The surface this nanobody covers on its target, 3-ketoacyl-ACP reductase, is mostly helical. One helix runs through the site, offering a tryptophan, a glutamine, a leucine and a lysine among small glycines and alanines. A strand with exposed backbone, loop residues and parts of other helices complete the patch.

Target sequence: MRLEGKTAIVTGGASGFGEGIVRKFLAEGAEVMIADLNGEKAAALAEELGCYACAVDVSDWGSVQGMALAADKTFGVADILVNNAGVTHLPQAMEDVTEEDFDRVIAVNCKSIYLMARALVPGMKERGSGAILNMASTAGVSPRPKLNWYNASKGWVNTATRTMAVELAPEGIRVNALNPVAGETPLLKSFMGEDTPEMRAKFLSTIPIGRFSTPEDMGNAACYLCSDEAGMVTGVCMEVDGGRCI

Starting nanobody: QVQLVESGGGLVQAGGSLRLSCAASGNTDNIILAGWYRQTPGSQRELVATIVRFNWDPAGNTNYVDSVKGRFTISGDNAKNTVYLQMSSLKPEDTAVYYCNLVQYNEYSPKGYDYWGQGTQVTVSS

All structures and binding effects here are computed estimates, untested by experiment. Residues are numbered sequentially along each chain, not by an antibody scheme. Each mutant is made from the best design so far, the incumbent, and compared with it.

Binder Leu33, in CDR1, rests against target Leu69, Ala70 and Lys73. After L33I, does binding go down?

Result: Yes, predicted binding falls sharply, and the mutant has no reliable placement on the target. Isoleucine is just as hydrophobic but branches nearer the backbone, so shape probably matters here.

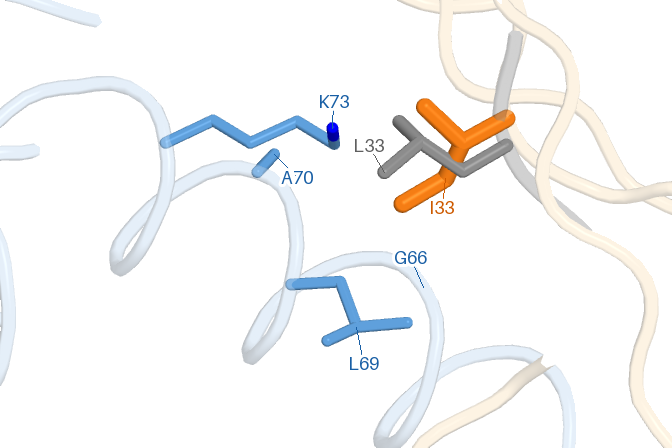
L33I, with the old side chain gray, the new one orange, and target Gly66, Leu69, Ala70 and Lys73 blue. Only one of the repeated predictions is pictured each time, with dashes for its possible hydrogen bonds; some don't hold up in repeat predictions, and the text doesn't count them.

True or false: L33D, which puts an acid where that leucine meets target Leu69, Ala70 and Lys73, would favor binding.

Result: False; it is predicted to disfavor binding strongly, and no convincing complex emerges. Despite the nearby lysine, burying a carboxylate against a largely nonpolar patch is likely costly.

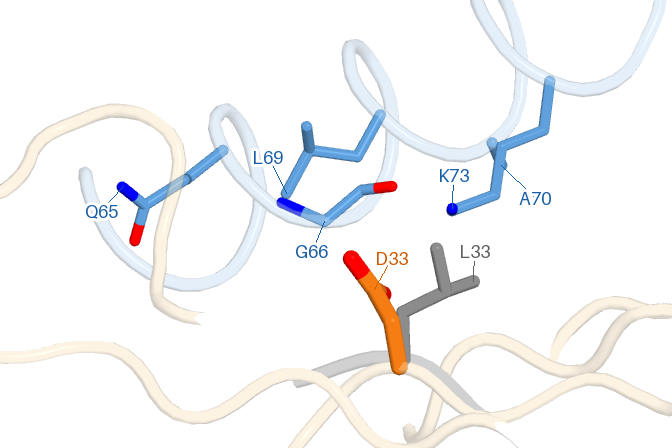
L33D, overlaid on the incumbent's pose, near target Leu69, Ala70 and Lys73.

Binder Asn30 has no lasting contact with the target, while Glu107 in CDR3 makes a backbone hydrogen bond to target Arg118. Should we expect N30G with E107D to leave binding intact, or change it?

Result: Predicted binding is left about intact, and the incumbent stays. Gly30 remains unengaged, Asp107 keeps the bond, and binder Pro110 gains contact with target Pro122. A bond made through backbone can plausibly survive a shorter side chain.

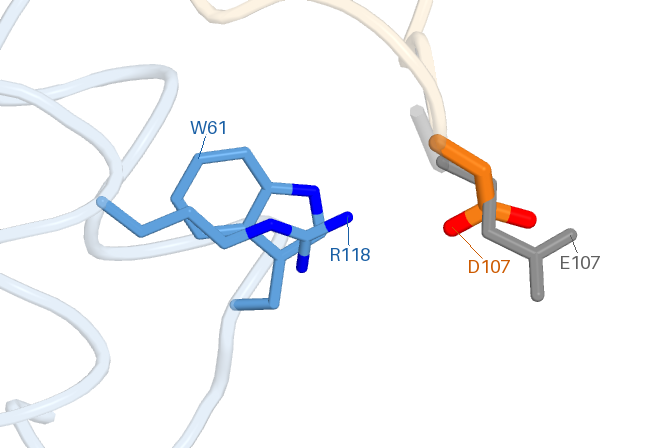
E107D beside target Trp61 and Arg118.

In the binder's CDR3, Pro110 lies against target Ala119, and Gly112 grazes target Gln65. Would you expect P110L with G112L to destabilise the complex?

Result: Yes, the complex is predicted to be greatly destabilised, with no dependable binding geometry. Added bulk may disturb the loop, though neither substitution can be blamed alone.

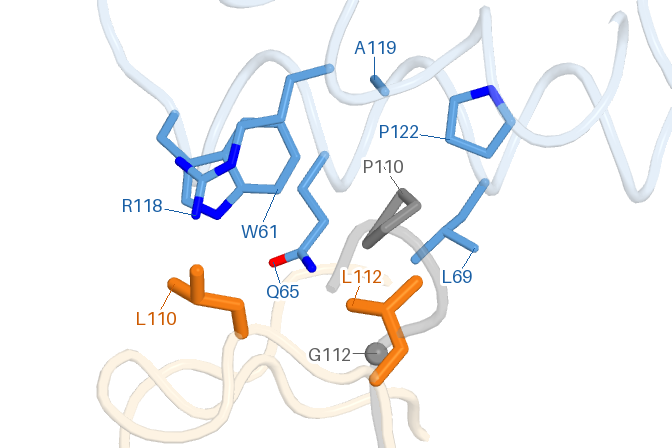
P110L and G112L, overlaid on the incumbent's pose, near target Gln65, Leu69, Ala119 and Pro122.

L33I with P110F alters the binder's contacts with both the target's Leu69 patch and its Ala119. Does the pair strengthen the binder's hold?

Result: No, predicted binding gets much weaker, and the docking is uncertain. L33I was already damaging alone, so this says little about the phenylalanine.

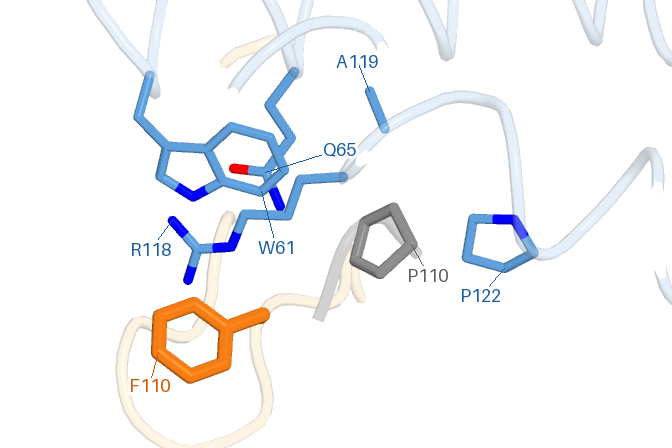
P110F, overlaid on the incumbent's pose, near target Trp61, Ala119 and Pro122.

Binder Ala59, in CDR2, touches target Glu40. After A59Y, does binding go down?

Result: Yes, it drops steeply in the prediction, leaving no trustworthy contacts to inspect. A large aromatic ring may be hard to accommodate beside this helix.

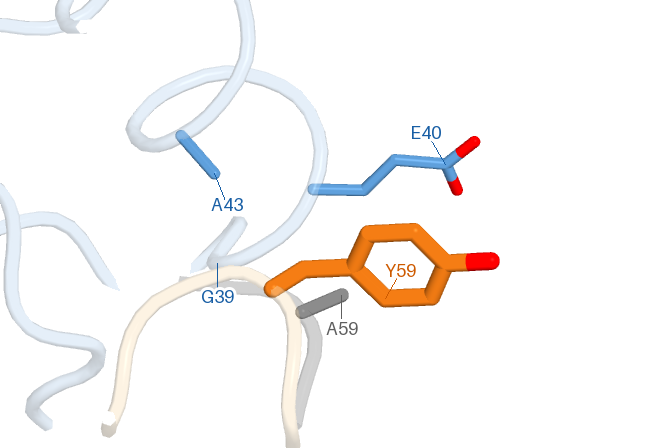
A59Y beside target Gly39, Glu40 and Ala43.

True or false: G112N, which replaces the binder glycine that brushes target Gln65, would favor binding.

Result: False; it is expected to disfavor binding heavily, and the mutant finds no settled position. Both mutants that replace Gly112 fare badly, suggesting that the loop needs glycine's small size or backbone freedom.

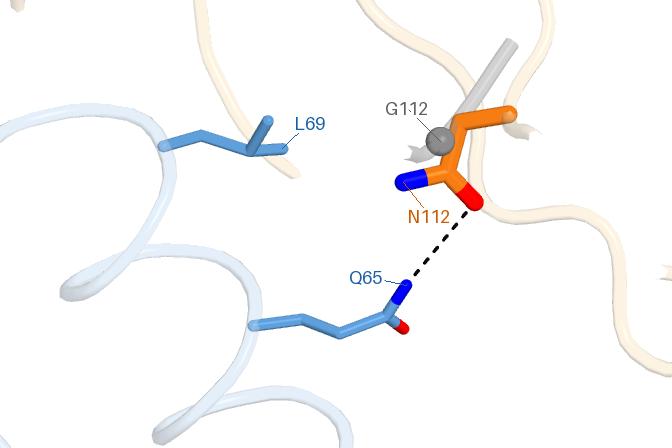
G112N beside target Gln65 and Leu69.

P110N exchanges the binder's proline ring, which sits against target Ala119, for a short amide. Should we expect it to leave binding intact, or change it?

Result: Predicted binding changes, much for the worse, with no well-defined complex. Asparagine may give up the ring's packing without supplying anything in return.

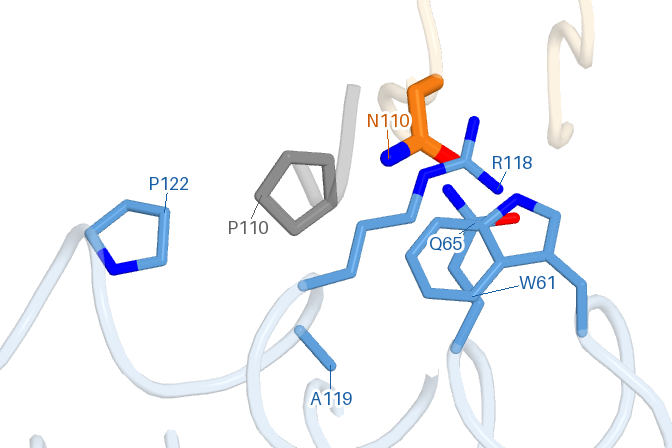
P110N, overlaid on the incumbent's pose, near target Gln65, Ala119 and Pro122.

Binder Phe54, in CDR2, nestles among target Leu37, Ala55, Val56 and Asp57, while binder Asn106, in CDR3, makes backbone hydrogen bonds to target Trp61 and Gln65. Would you expect F54Y with N106P to destabilise the complex?

Result: Yes, severe destabilisation is predicted, and the binder cannot be placed with confidence. The added hydroxyl may crowd the ring's niche, or proline, rigid and lacking a backbone NH, may disrupt the loop's bonding. The two effects cannot be separated.

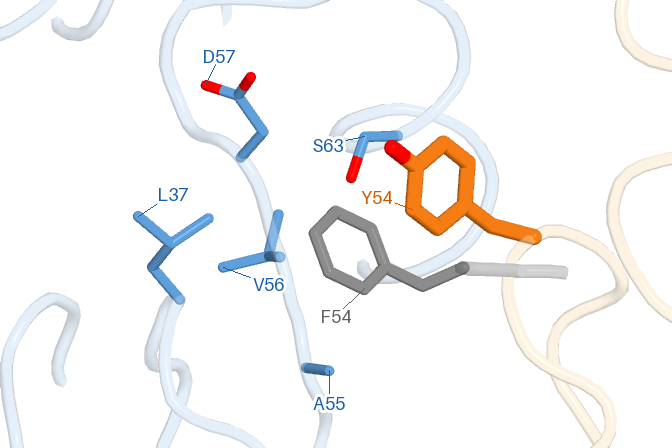
F54Y, overlaid on the incumbent's pose, near target Leu37, Ala55, Val56 and Asp57.

L33V with F54G shortens the binder side chain facing target Leu69 and removes the ring beside target Leu37 and Ala55. Does this strengthen the binder's hold?

Result: No, computed binding gets far weaker, without a credible bound arrangement. Losing hydrophobic packing in two places is a likely cause, though each substitution's share is unknown.

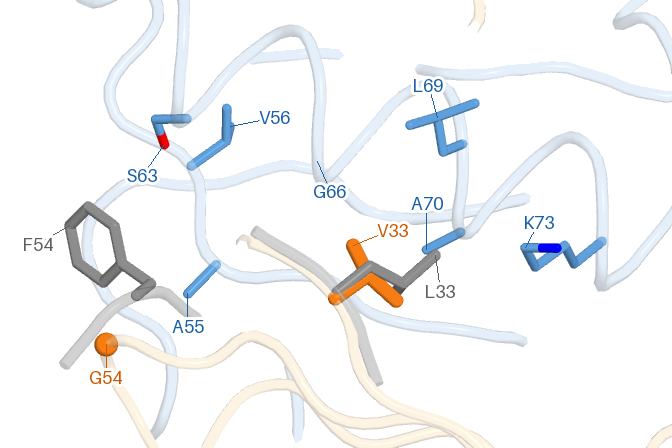
F54G and L33V, overlaid on the incumbent's pose, near target Ala55, Val56, Leu69 and Ala70.

Binder Tyr105, in CDR3, leans on target Trp61 and Gly62. After Y105E, does binding go down?

Result: No, predicted binding goes up instead, and this mutant becomes the incumbent. Glu105 touches the same two residues, so the ring appears dispensable. Elsewhere, binder Asn61 gains a hydrogen bond to the backbone of target Ala55, binder Pro110 reaches target Pro122, and binder Ala59 leaves target Glu40. The benefit may come from a small resettling of the whole interface.

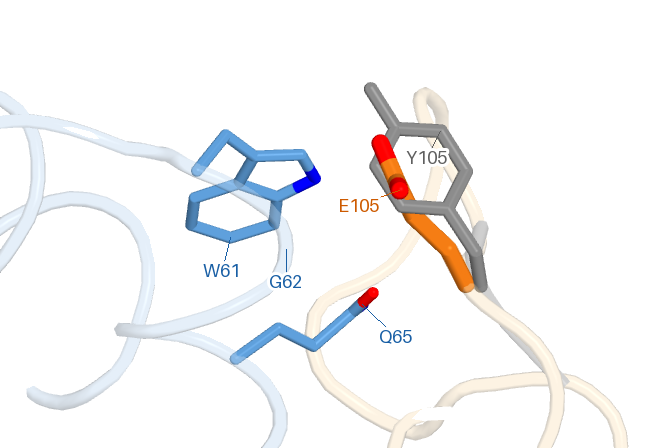
Y105E beside target Trp61, Gly62 and Gln65.

Binder Pro110 now contacts both Ala119 and Pro122 of the target. True or false: P110E would favor binding.

Result: True, according to the prediction, and P110E joins Y105E in the incumbent. Glu110 keeps both contacts and adds a backbone hydrogen bond to target Gln65. Binder Ala59 returns to target Glu40 and binder Gly60 bonds backbone to backbone with target Gly39, while binder Asn61 loses its new bond.

Replacing proline frees a backbone NH, but asparagine offered that too. Glutamate's longer side chain may preserve the packing better, or the change may depend on Y105E, which the earlier mutants at this position lacked.

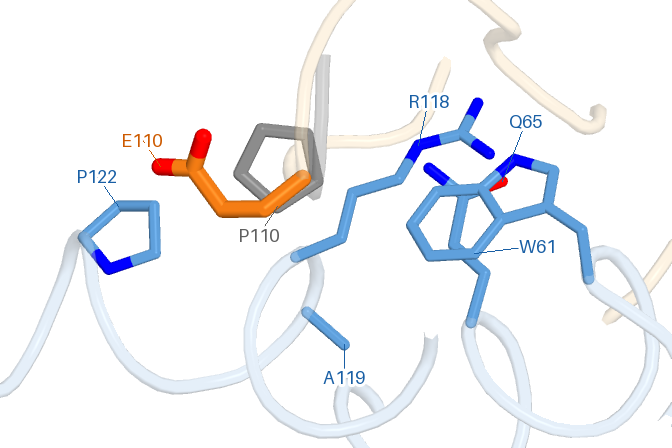
P110E beside target Gln65, Arg118, Ala119 and Pro122.

Binder Thr50, in CDR2, only just reaches target Ala70 and Lys73, while binder Glu107 now has a salt bridge to target Arg118 as well as its backbone bond. Should we expect T50M with E107Q to leave binding intact, or change it?

Result: Modelled binding changes for the better, and both substitutions enter the incumbent. Met50 fits against target Ala70 and Lys73, and Gln107 keeps the backbone bond while trading the salt bridge for a hydrogen bond. The bonds from binder Gly60 to target Gly39 and from binder Asn63 to target Ala53 are lost. Methionine plausibly fills space that threonine left open, but neither substitution can take sole credit.

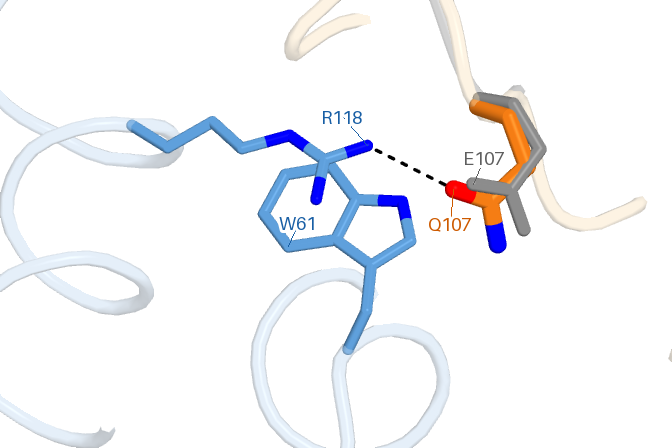
E107Q beside target Trp61 and Arg118.

With binder Met50 against target Ala70 and Lys73, and binder Ser109 in CDR3 making a backbone hydrogen bond to target Gln65, would you expect M50I with S109G to destabilise the complex?

Result: Yes, the modelled complex is much less stable. Ile50 reaches only target Ala70, and Gly109 loses the bond, merely skimming target Trp61, Gln65 and Arg118. Binder Gln107 also loses its side-chain bond to target Arg118, and binder Glu110 parts from target Ala119. Shorter reach and a looser CDR3 could both contribute.

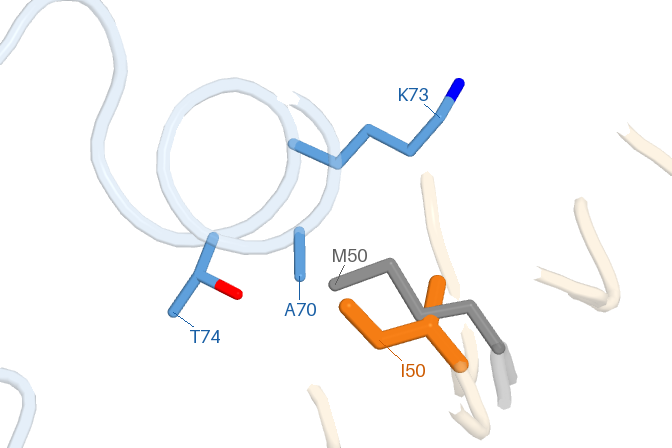
M50I beside target Ala70, Lys73 and Thr74.

Binder Glu110 lies against the nonpolar Ala119 and Pro122 of the target and has a backbone bond to target Gln65. Does E110L strengthen the binder's hold?

Result: No, predicted binding gets weaker. Leu110 keeps the bond and the contact with target Pro122, but touches target Trp61 instead of Ala119. The branched side chain may fit less well, or glutamate's charge may be useful near target Arg118.

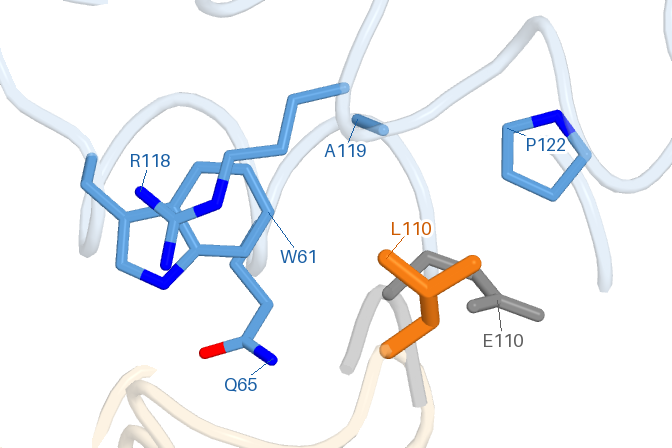
E110L beside target Trp61, Gln65, Ala119 and Pro122.

Binder Ile32, in CDR1, covers target Gly62, Gln65 and Gly66. After I32H, does binding go down?

Result: Yes, it is predicted to fall a long way, with no clear binding mode. The two glycines leave a shallow patch on the helix that probably suits an aliphatic side chain better than a polar ring.

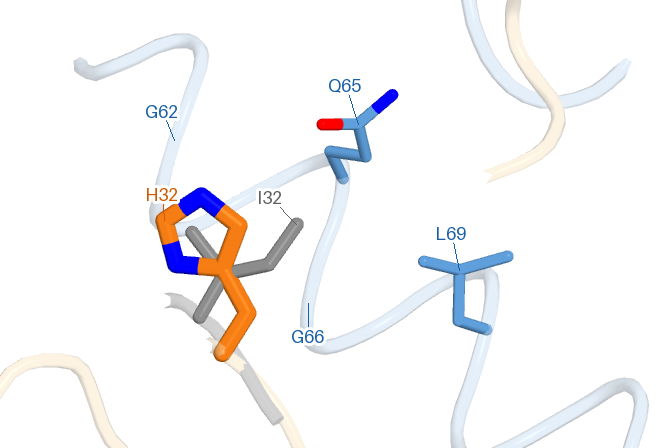
I32H beside target Gly62, Gln65, Gly66 and Leu69.

True or false: A59I, which enlarges the binder alanine touching target Glu40, would favor binding.

Result: False; predicted binding is essentially unaffected, and the incumbent stays. Ile59 still touches target Glu40, although binder Gly60 loses its backbone bond to target Cys54. This position apparently has room for moderate bulk, even though tyrosine fared badly in the starting design.

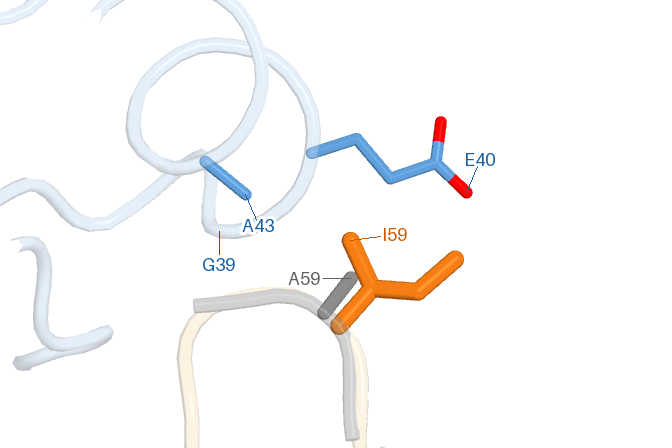
A59I beside target Gly39, Glu40 and Ala43.

The best design overall carries T50M, Y105E, E107Q and P110E. It is predicted to bind far better than the starting nanobody, through a confidently modelled interface.

Final sequence: QVQLVESGGGLVQAGGSLRLSCAASGNTDNIILAGWYRQTPGSQRELVAMIVRFNWDPAGNTNYVDSVKGRFTISGDNAKNTVYLQMSSLKPEDTAVYYCNLVQENQYSEKGYDYWGQGTQVTVSS

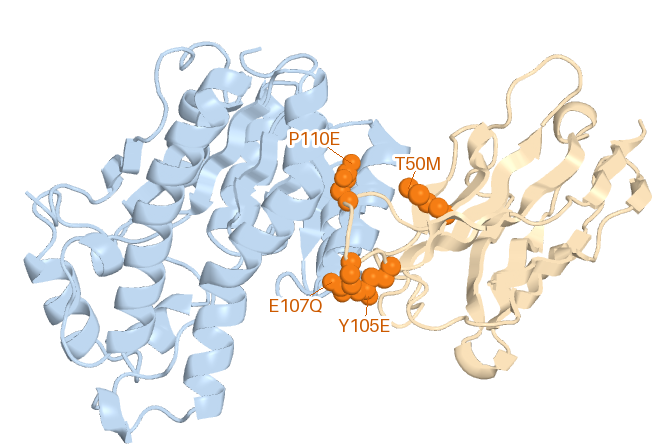
The final complex, with the target pale blue, the binder pale orange, and the side chains that differ from the start as orange spheres.

Against this target, the predictions favor closely fitted hydrophobic side chains along the central helix: binder Ile32 over the glycines, Leu33 on target Leu69, Ala70 and Lys73, and probably a long Met50 beside it. Binder Tyr37 adds a hydrogen bond to that lysine. At the strand, the favored design keeps binder Val52 and Phe54 for packing and Gly60 for backbone bonds to target Cys54 and Ala55, with alanine or isoleucine at binder position 59.

In CDR3, the predictions favor glutamate at 105 and 110 and, in company with Met50, glutamine at 107. Backbone hydrogen bonds from binder positions 106, 107, 109 and 110 tie this loop to target Trp61, Gln65 and Arg118. The predictions argue against histidine at binder position 32, isoleucine or aspartate at 33, tyrosine at 59, asparagine or leucine at 110, and replacing Gly112. They also suggest caution with binder Met50, Phe54, Asn106 and Ser109, though that evidence comes only from paired substitutions.